Substitutions in a nanobody directed at a bacterial DUF2185 domain-containing protein

The nanobody covers a surface of the bacterial DUF2185 domain-containing protein made up largely of β-strands and their adjoining loops. The strands present a mixture of aliphatic and polar side chains, while the loops are rich in aspartate and glutamate.

Target sequence: MQPIDENPNKAVLTTRYVIKNNSPVVCVIYDEDGDWQFLGIEEIDESDAVVLSMKEMIKHDGTLCNIPELECGQSAVRENIHSPWRIE

Starting nanobody sequence: EVQLLESGGGLVQPGGSLRLSCAASGFTVSEKATSWVRQAPGKGPEWVSGISGRKGKIYYARSVKGRFTISRDNSKNTLYLQMNSLRAEDTAVYYCARTQILEFRGTLIVVPLYRGQGTLVTVSS

Modelled complex:
Amino acid sequence: MQPIDENPNKAVLTTRYVIKNNSPVVCVIYDEDGDWQFLGIEEIDESDAVVLSMKEMIKHDGTLCNIPELECGQSAVRENIHSPWRIE
Amino acid sequence: EVQLLESGGGLVQPGGSLRLSCAASGFTVSEKATSWVRQAPGKGPEWVSGISGRKGKIYYARSVKGRFTISRDNSKNTLYLQMNSLRAEDTAVYYCARTQILEFRGTLIVVPLYRGQGTLVTVSS
Repeated sequence: MQPIDENPNKAVLTTRYVIKNNSPVVCVIYDEDGDWQFLGIEEIDESDAVVLSMKEMIKHDGTLCNIPELECGQSAVRENIHSPWRIE
Repeated sequence: EVQLLESGGGLVQPGGSLRLSCAASGFTVSEKATSWVRQAPGKGPEWVSGISGRKGKIYYARSVKGRFTISRDNSKNTLYLQMNSLRAEDTAVYYCARTQILEFRGTLIVVPLYRGQGTLVTVSS
């Protein structure tokens, strides 16, 4: 599964640092239940969590279209916004 | 459309028991993480317990561990919370929620995506 192939209206998780401060997404989790998390470098708690649609997440960061195909339970990581994605 | 309908709340004495139910629709409880969240009068929401979707991994807040049991009936698409040894501080509106449960860098983060209207539990002598 890639973000571009997901239901565009699906609720996904990111952080206030990614959305408000334009912190680069460096960790993308496609979890065991098929839910998506888009995380920056920052440590977070529940108060930092932001829920938005997949469509709006991709609109915010178009480089998410370059994430390789993920299976449930896999993550994609990169050093920074200019680095290639790596599956873990 | 995701919907969650809680039931089973009521008035009970300290030390008593209640079982809450949550009928879910618009998603499958065996495939998506679900949780119970409570809100006591004048306080913010407090996550109580959760169960992951496909793996069925169960989590409890420290305040309820050993007293509460989360379960689900996948054939009825229903989530349950068995509450035993109830205390006055358990008085709250209990919400069933479709959540994301994220274990990230040693921290458990639980985020409600959708929740029901809640069911009131009052523990009083």

Residues are numbered sequentially along each chain, not by an antibody numbering scheme. In the starting complex, the binder's CDR1 and CDR2 loops meet the target around Glu32 and Asp33, while CDR3 extends across the strands to the segment from Ile41 to Glu46. All structures and outcomes here are computed rather than measured, with each effect on binding judged from how favorably the predicted interface is rated. Every step is compared with the current lead, which at first is the starting design.

1. With leucine in place of Lys32 in CDR1, computed binding falls sharply. The lysine lies near a like charge, target Lys10, but also donates a hydrogen bond to the backbone of target Asp33. The variant cannot be placed reliably on the target, which suggests that the hydrogen bond and a positive charge in this acidic region outweigh any repulsion.

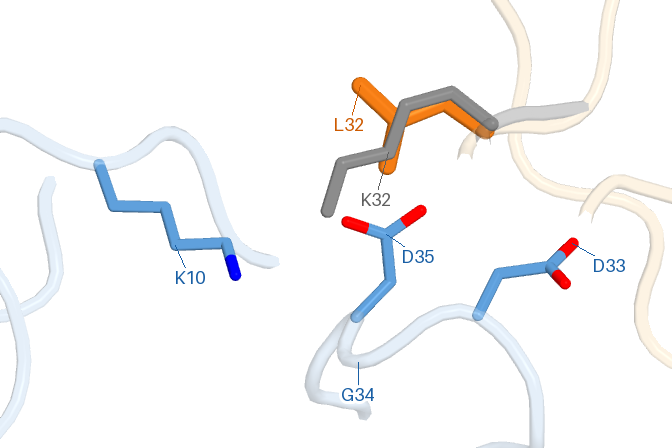
Leucine (orange) in place of binder Lys32 (gray), overlaid on the earlier pose, with target Lys10, Asp33, Gly34 and Asp35 in blue. Dashes in these pictures mark polar contacts in a single prediction; the text goes by what most predictions agree on, which may be fewer bonds.

2. Aspartate in place of Ser52 in CDR2 comes out far behind in the prediction. The serine only grazes target Asp33, and no dependable binding mode emerges for the variant. Repulsion between neighboring carboxylates is a likely cause.

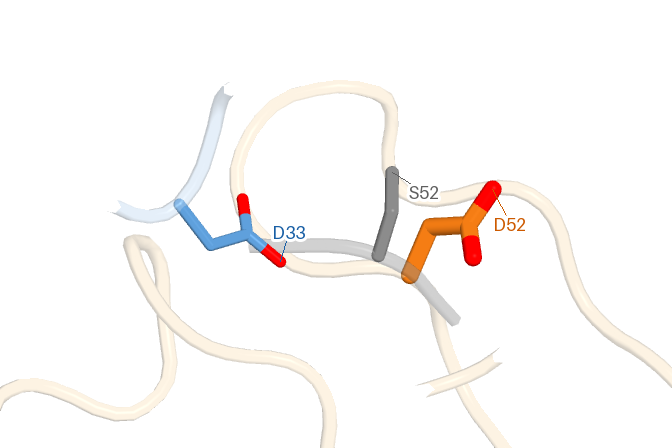
Aspartate in place of binder Ser52, with target Asp33.

3. Tyrosine in place of Phe104 and aspartate in place of Leu113, both in CDR3, are together expected to reduce affinity greatly. In the current lead, Phe104 rests on target Leu39 and Leu113 on target Val51, whereas the variant's position is uncertain. A charge against valine is plausibly costly, but this step does not separate the substitutions.

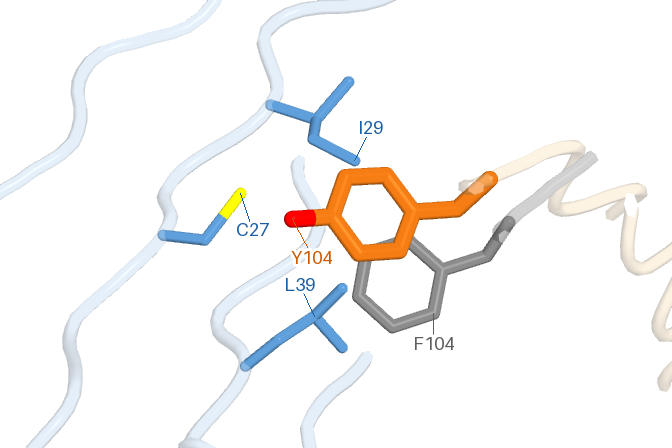
Tyrosine in place of binder Phe104, with target Cys27, Ile29 and Leu39.

4. The pairing of tyrosine in place of Gly53 in CDR2 with histidine in place of Gln100 in CDR3 lowers computed binding steeply. The glycine backbone hydrogen bonds to target Asp33, while the glutamine lies against target Asp35 and hydrogen bonds to Gln37. The new complex is too uncertain to read contacts from. Either ring might crowd its site, and neither can be singled out.

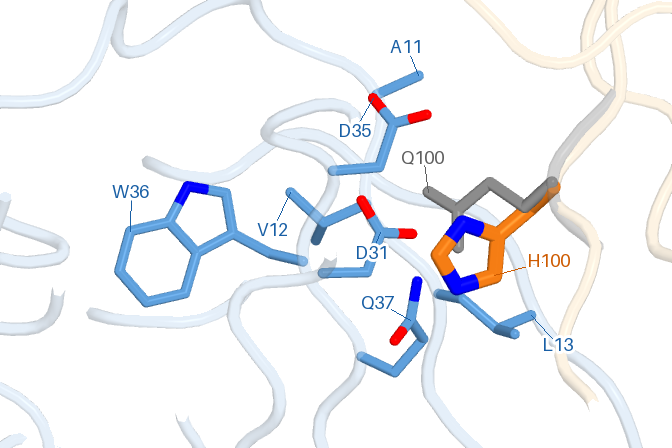
Histidine in place of binder Gln100, overlaid on the earlier pose, with target residues including Leu13, Asp35 and Gln37.

5. With glutamate in place of Phe104 in CDR3, the design comes out behind in the prediction. The phenyl ring covers target Leu39, and the variant has no well-defined placement. Glutamate is probably a poor partner for leucine, and it adds negative charge near the target's acidic Glu42 and Glu43.

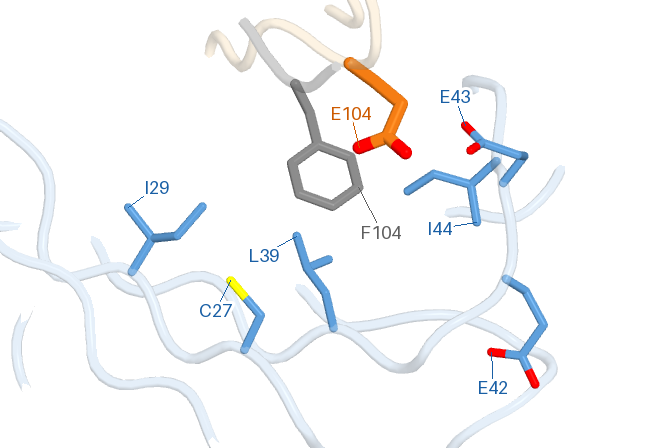
Glutamate in place of binder Phe104, overlaid on the earlier pose, with target residues including Leu39, Glu42 and Glu43.

6. Asparagine in place of Arg54 in CDR2 is expected to reduce affinity. The arginine hydrogen bonds to target Asp33 through its backbone, as asparagine could in principle, yet the variant is not docked with any certainty. The contacts alone do not explain the loss.

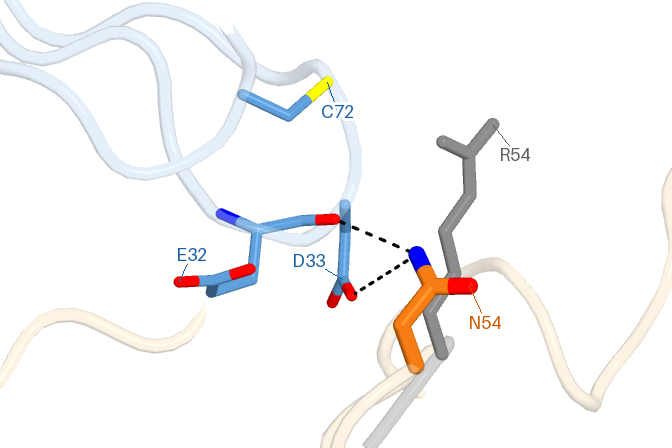
Asparagine in place of binder Arg54, with target Glu32, Asp33 and Cys72.

7. Arginine in place of Leu102 in CDR3 brings a large drop in computed binding. The leucine sits against Gln37 on a target strand, and with arginine there is no trustworthy model of the complex. A long, charged side chain may be hard to accommodate so near target Leu13, Ile29 and Leu39. The starting design remains the current lead.

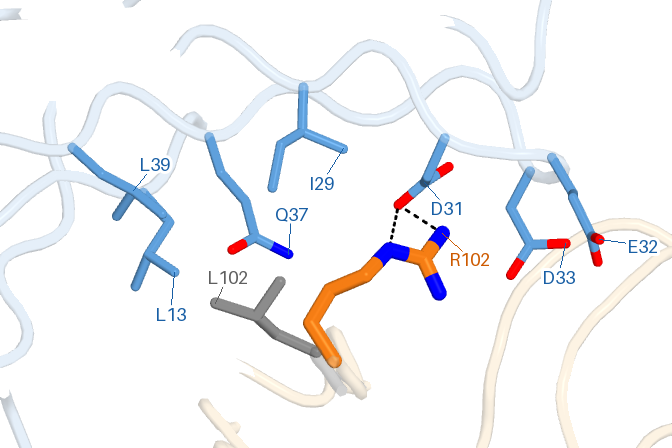
Arginine in place of binder Leu102, with target residues including Leu13, Ile29, Gln37 and Leu39.

8. With tyrosine in place of Arg54 in CDR2 and isoleucine in place of Gln100 in CDR3, the design comes out ahead in the prediction. Tyr54 keeps the backbone hydrogen bond to target Asp33. Ile100 gives up the hydrogen bond to target Gln37 but lies against that residue, still touches Asp35 and now reaches Leu13. Elsewhere, binder Lys32 gains a salt bridge to target Asp35, and binder Phe104 shifts from target Leu39 to Glu43. Added nonpolar packing is a plausible contributor, although the gain belongs to the pair. Both substitutions are carried forward.

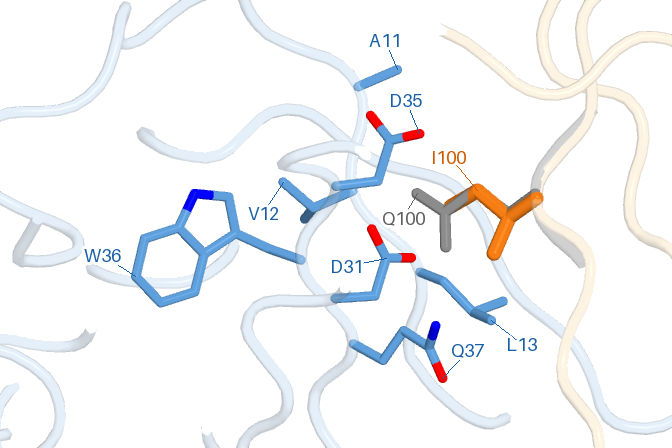
Isoleucine in place of binder Gln100, with target residues including Leu13, Asp35 and Gln37.

9. Aspartate in place of Lys55 in CDR2 is expected to reduce affinity substantially. The lysine lies along target Glu32 and forms a salt bridge with it, whereas the aspartate finds no lasting partner. The bridge from binder Lys32 to target Asp35 also disappears. Binder Ala33 gains a backbone hydrogen bond to target Asp33, and binder Tyr54 meets target Glu32, but these apparently cannot offset reversing a charge beside an acidic loop.

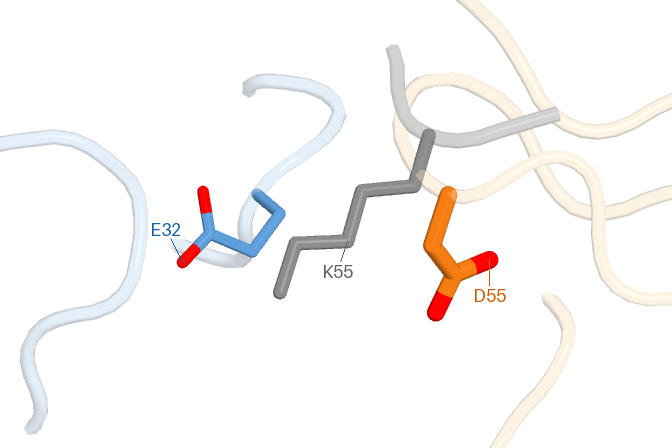
Aspartate in place of binder Lys55, with target Glu32.

10. With arginine in place of Glu31 in CDR1 and asparagine in place of Lys55 in CDR2, computed binding goes down. Binder residue 31 only brushes target Asp33 in either form. Asn55 offers target Glu32 a hydrogen bond instead of a salt bridge, and binder Tyr54 again leans on that glutamate. A milder loss than in step 9 fits a preference at position 55 for positive over neutral over negative, though the second substitution clouds the comparison.

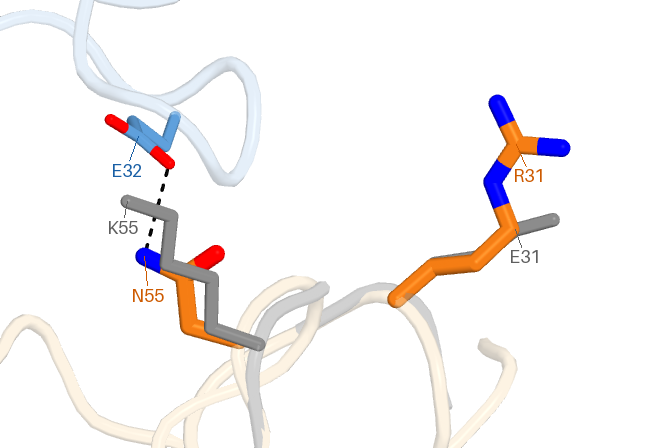
Asparagine in place of binder Lys55 and arginine in place of binder Glu31, with target Glu32.

11. Aspartate in place of Lys32 in CDR1, combined with leucine in place of Tyr114 in CDR3, leaves the design far behind in the prediction. In the current lead, the lysine engages target Asp35 and the Asp33 backbone, while the tyrosine has only marginal contact with target Ala11. The variant's orientation is unresolved. Charge reversal is the likelier cause in view of step 1, but a contribution from Leu114 cannot be excluded.

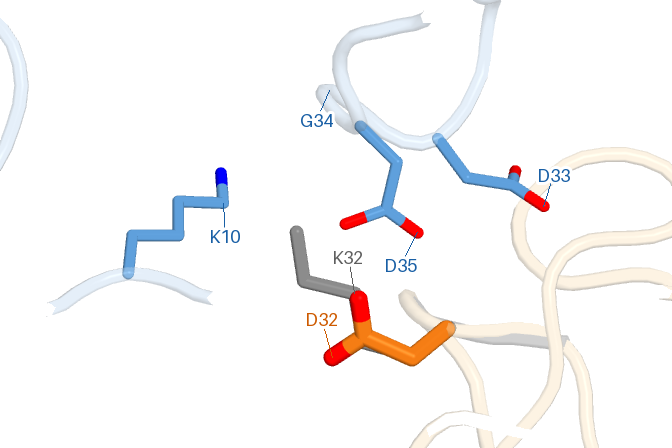
Aspartate in place of binder Lys32, overlaid on the earlier pose, with target Lys10, Asp33, Gly34 and Asp35.

12. Threonine in place of Ser52 in CDR2 is expected to enhance affinity. Both residues merely skim target Asp33, so the contacts do not account for the gain. Threonine keeps the hydroxyl, avoids the charge introduced in step 2, and may steady the loop through its β-branching. It becomes part of the current lead.

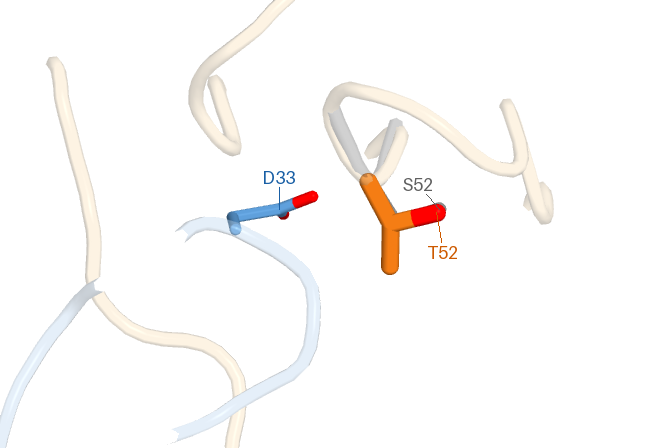
Threonine in place of binder Ser52, with target Asp33.

13. With tyrosine in place of Phe104 in CDR3, this time alone, computed binding goes up. By now the phenylalanine has no persistent contact, whereas the tyrosine settles on target Leu39. Binder Arg105 loses its salt bridge to target Glu43 and recovers the hydrogen bond to the target Ile41 backbone seen at the start. The gain may reflect a better-seated ring, and Tyr104 is retained. The result also points to aspartate at position 113 as the liability in step 3, although the background has since changed.

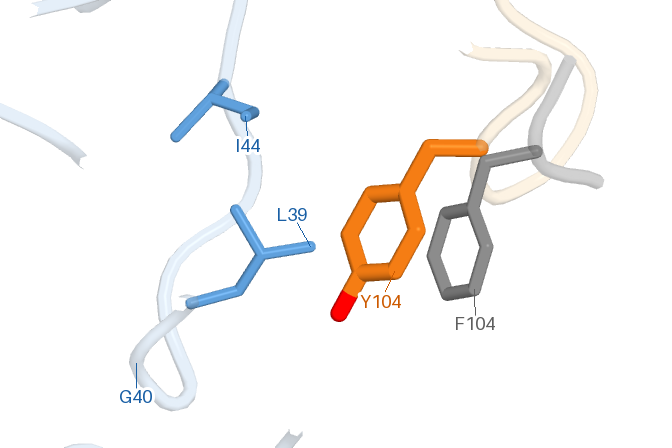
Tyrosine in place of binder Phe104, with target Leu39, Gly40 and Ile44.

14. Tryptophan in place of Val111 in CDR3 comes out far behind in the prediction. The valine fits against target Leu13 and Ala49. Tryptophan keeps those contacts and adds target Ile44, but binder Arg105 loses its hydrogen bond to target Ile41. The bulky indole may push CDR3 out of position, so that touching more of the target does not give a better fit.

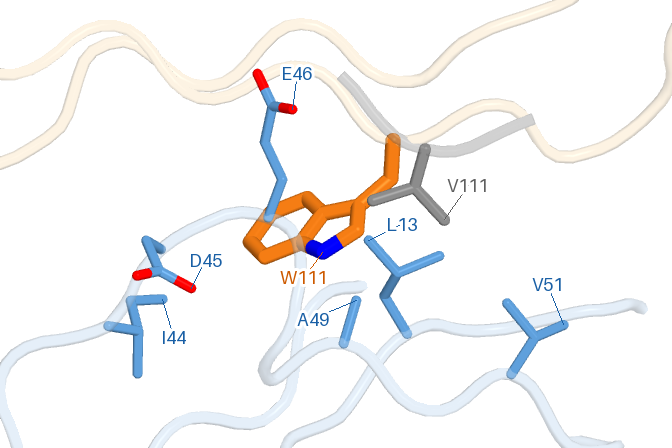
Tryptophan in place of binder Val111, with target residues including Leu13, Ile44 and Ala49.

15. Proline in place of Arg105 in CDR3 is expected to cause a large loss of affinity. The arginine hydrogen bonds to the backbone of target Ile41, while proline, which has no donor, makes no stable contact. Binder Tyr104 also leaves target Leu39, suggesting that proline's constrained backbone reshapes this part of the loop.

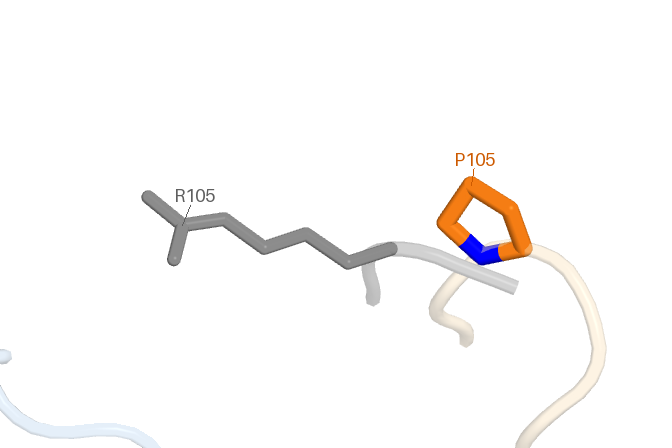
Proline in place of binder Arg105, with the earlier binder overlaid on the new pose and no target residue near enough to be drawn.

16. With leucine in place of Gly53 in CDR2 and methionine in place of Leu102 in CDR3, computed binding drops steeply. The glycine backbone bonds to target Asp33 and Leu102 rests on target Gln37, but the variant yields no reliable arrangement to compare. As in step 4, a larger residue at position 53 accompanies a large loss. Space there may be tight, though neither step isolates that position.

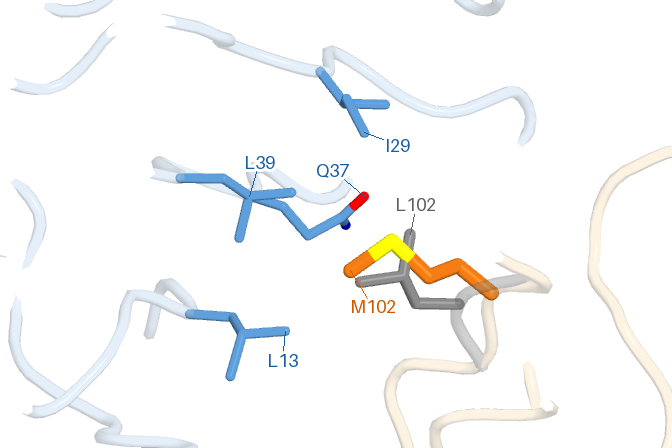
Methionine in place of binder Leu102, overlaid on the earlier pose, with target Leu13, Ile29, Gln37 and Leu39.

17. Phenylalanine in place of Tyr54 in CDR2 leaves computed binding essentially unchanged. Both residues lie against target Asp33 and hydrogen bond to it through their backbone, so the tyrosine hydroxyl appears dispensable. The current lead keeps Tyr54.

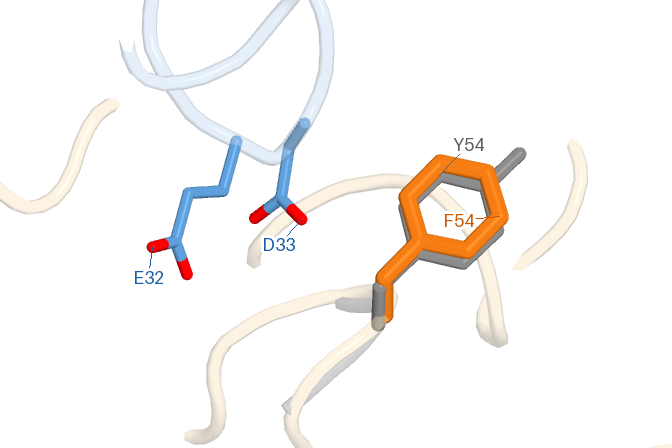
Phenylalanine in place of binder Tyr54, with target Glu32 and Asp33.

The best design of the series is the one from step 13, which comes out far ahead of the starting nanobody in the prediction and has a confidently modelled interface. It carries threonine in place of Ser52, tyrosine in place of Arg54, isoleucine in place of Gln100 and tyrosine in place of Phe104.

Final nanobody sequence: EVQLLESGGGLVQPGGSLRLSCAASGFTVSEKATSWVRQAPGKGPEWVSGITGYKGKIYYARSVKGRFTISRDNSKNTLYLQMNSLRAEDTAVYYCARTIILEYRGTLIVVPLYRGQGTLVTVSS

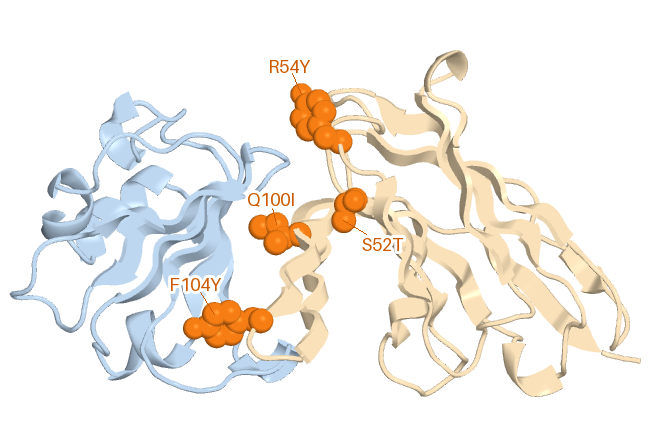
The final complex, with the target in pale blue, the binder in pale orange and the side chains that differ from the start as orange spheres.

Around the target's acidic Glu32, Asp33 and Asp35, the predictions favor well-placed positive charge and backbone hydrogen bonds. Binder Lys55 pairs with target Glu32, while binder Lys32 and the unvaried Arg98 pair with target Asp35. The backbones of binder Gly53 and Tyr54 hold target Asp33. Glycine is the safest choice at position 53, tyrosine and phenylalanine serve about equally at 54, and threonine is preferred at 52.

Across the strands, the predictions favor moderately sized aliphatic side chains in CDR3, with Ile100, Leu102, Val111 and Leu113 together covering target Ala11, Leu13, Gln37, Ala49 and Val51. Binder Tyr104 on target Leu39 and binder Arg105 at the target Ile41 backbone extend the interface, as does the unvaried Ile109 along target Ile44 to Glu46. The predictions argue against acidic residues at binder positions 52, 55 and 104, and probably at 32 and 113. They also disfavor leucine at 32, asparagine at 54, arginine at 102, proline at 105 and a side chain as bulky as tryptophan at 111.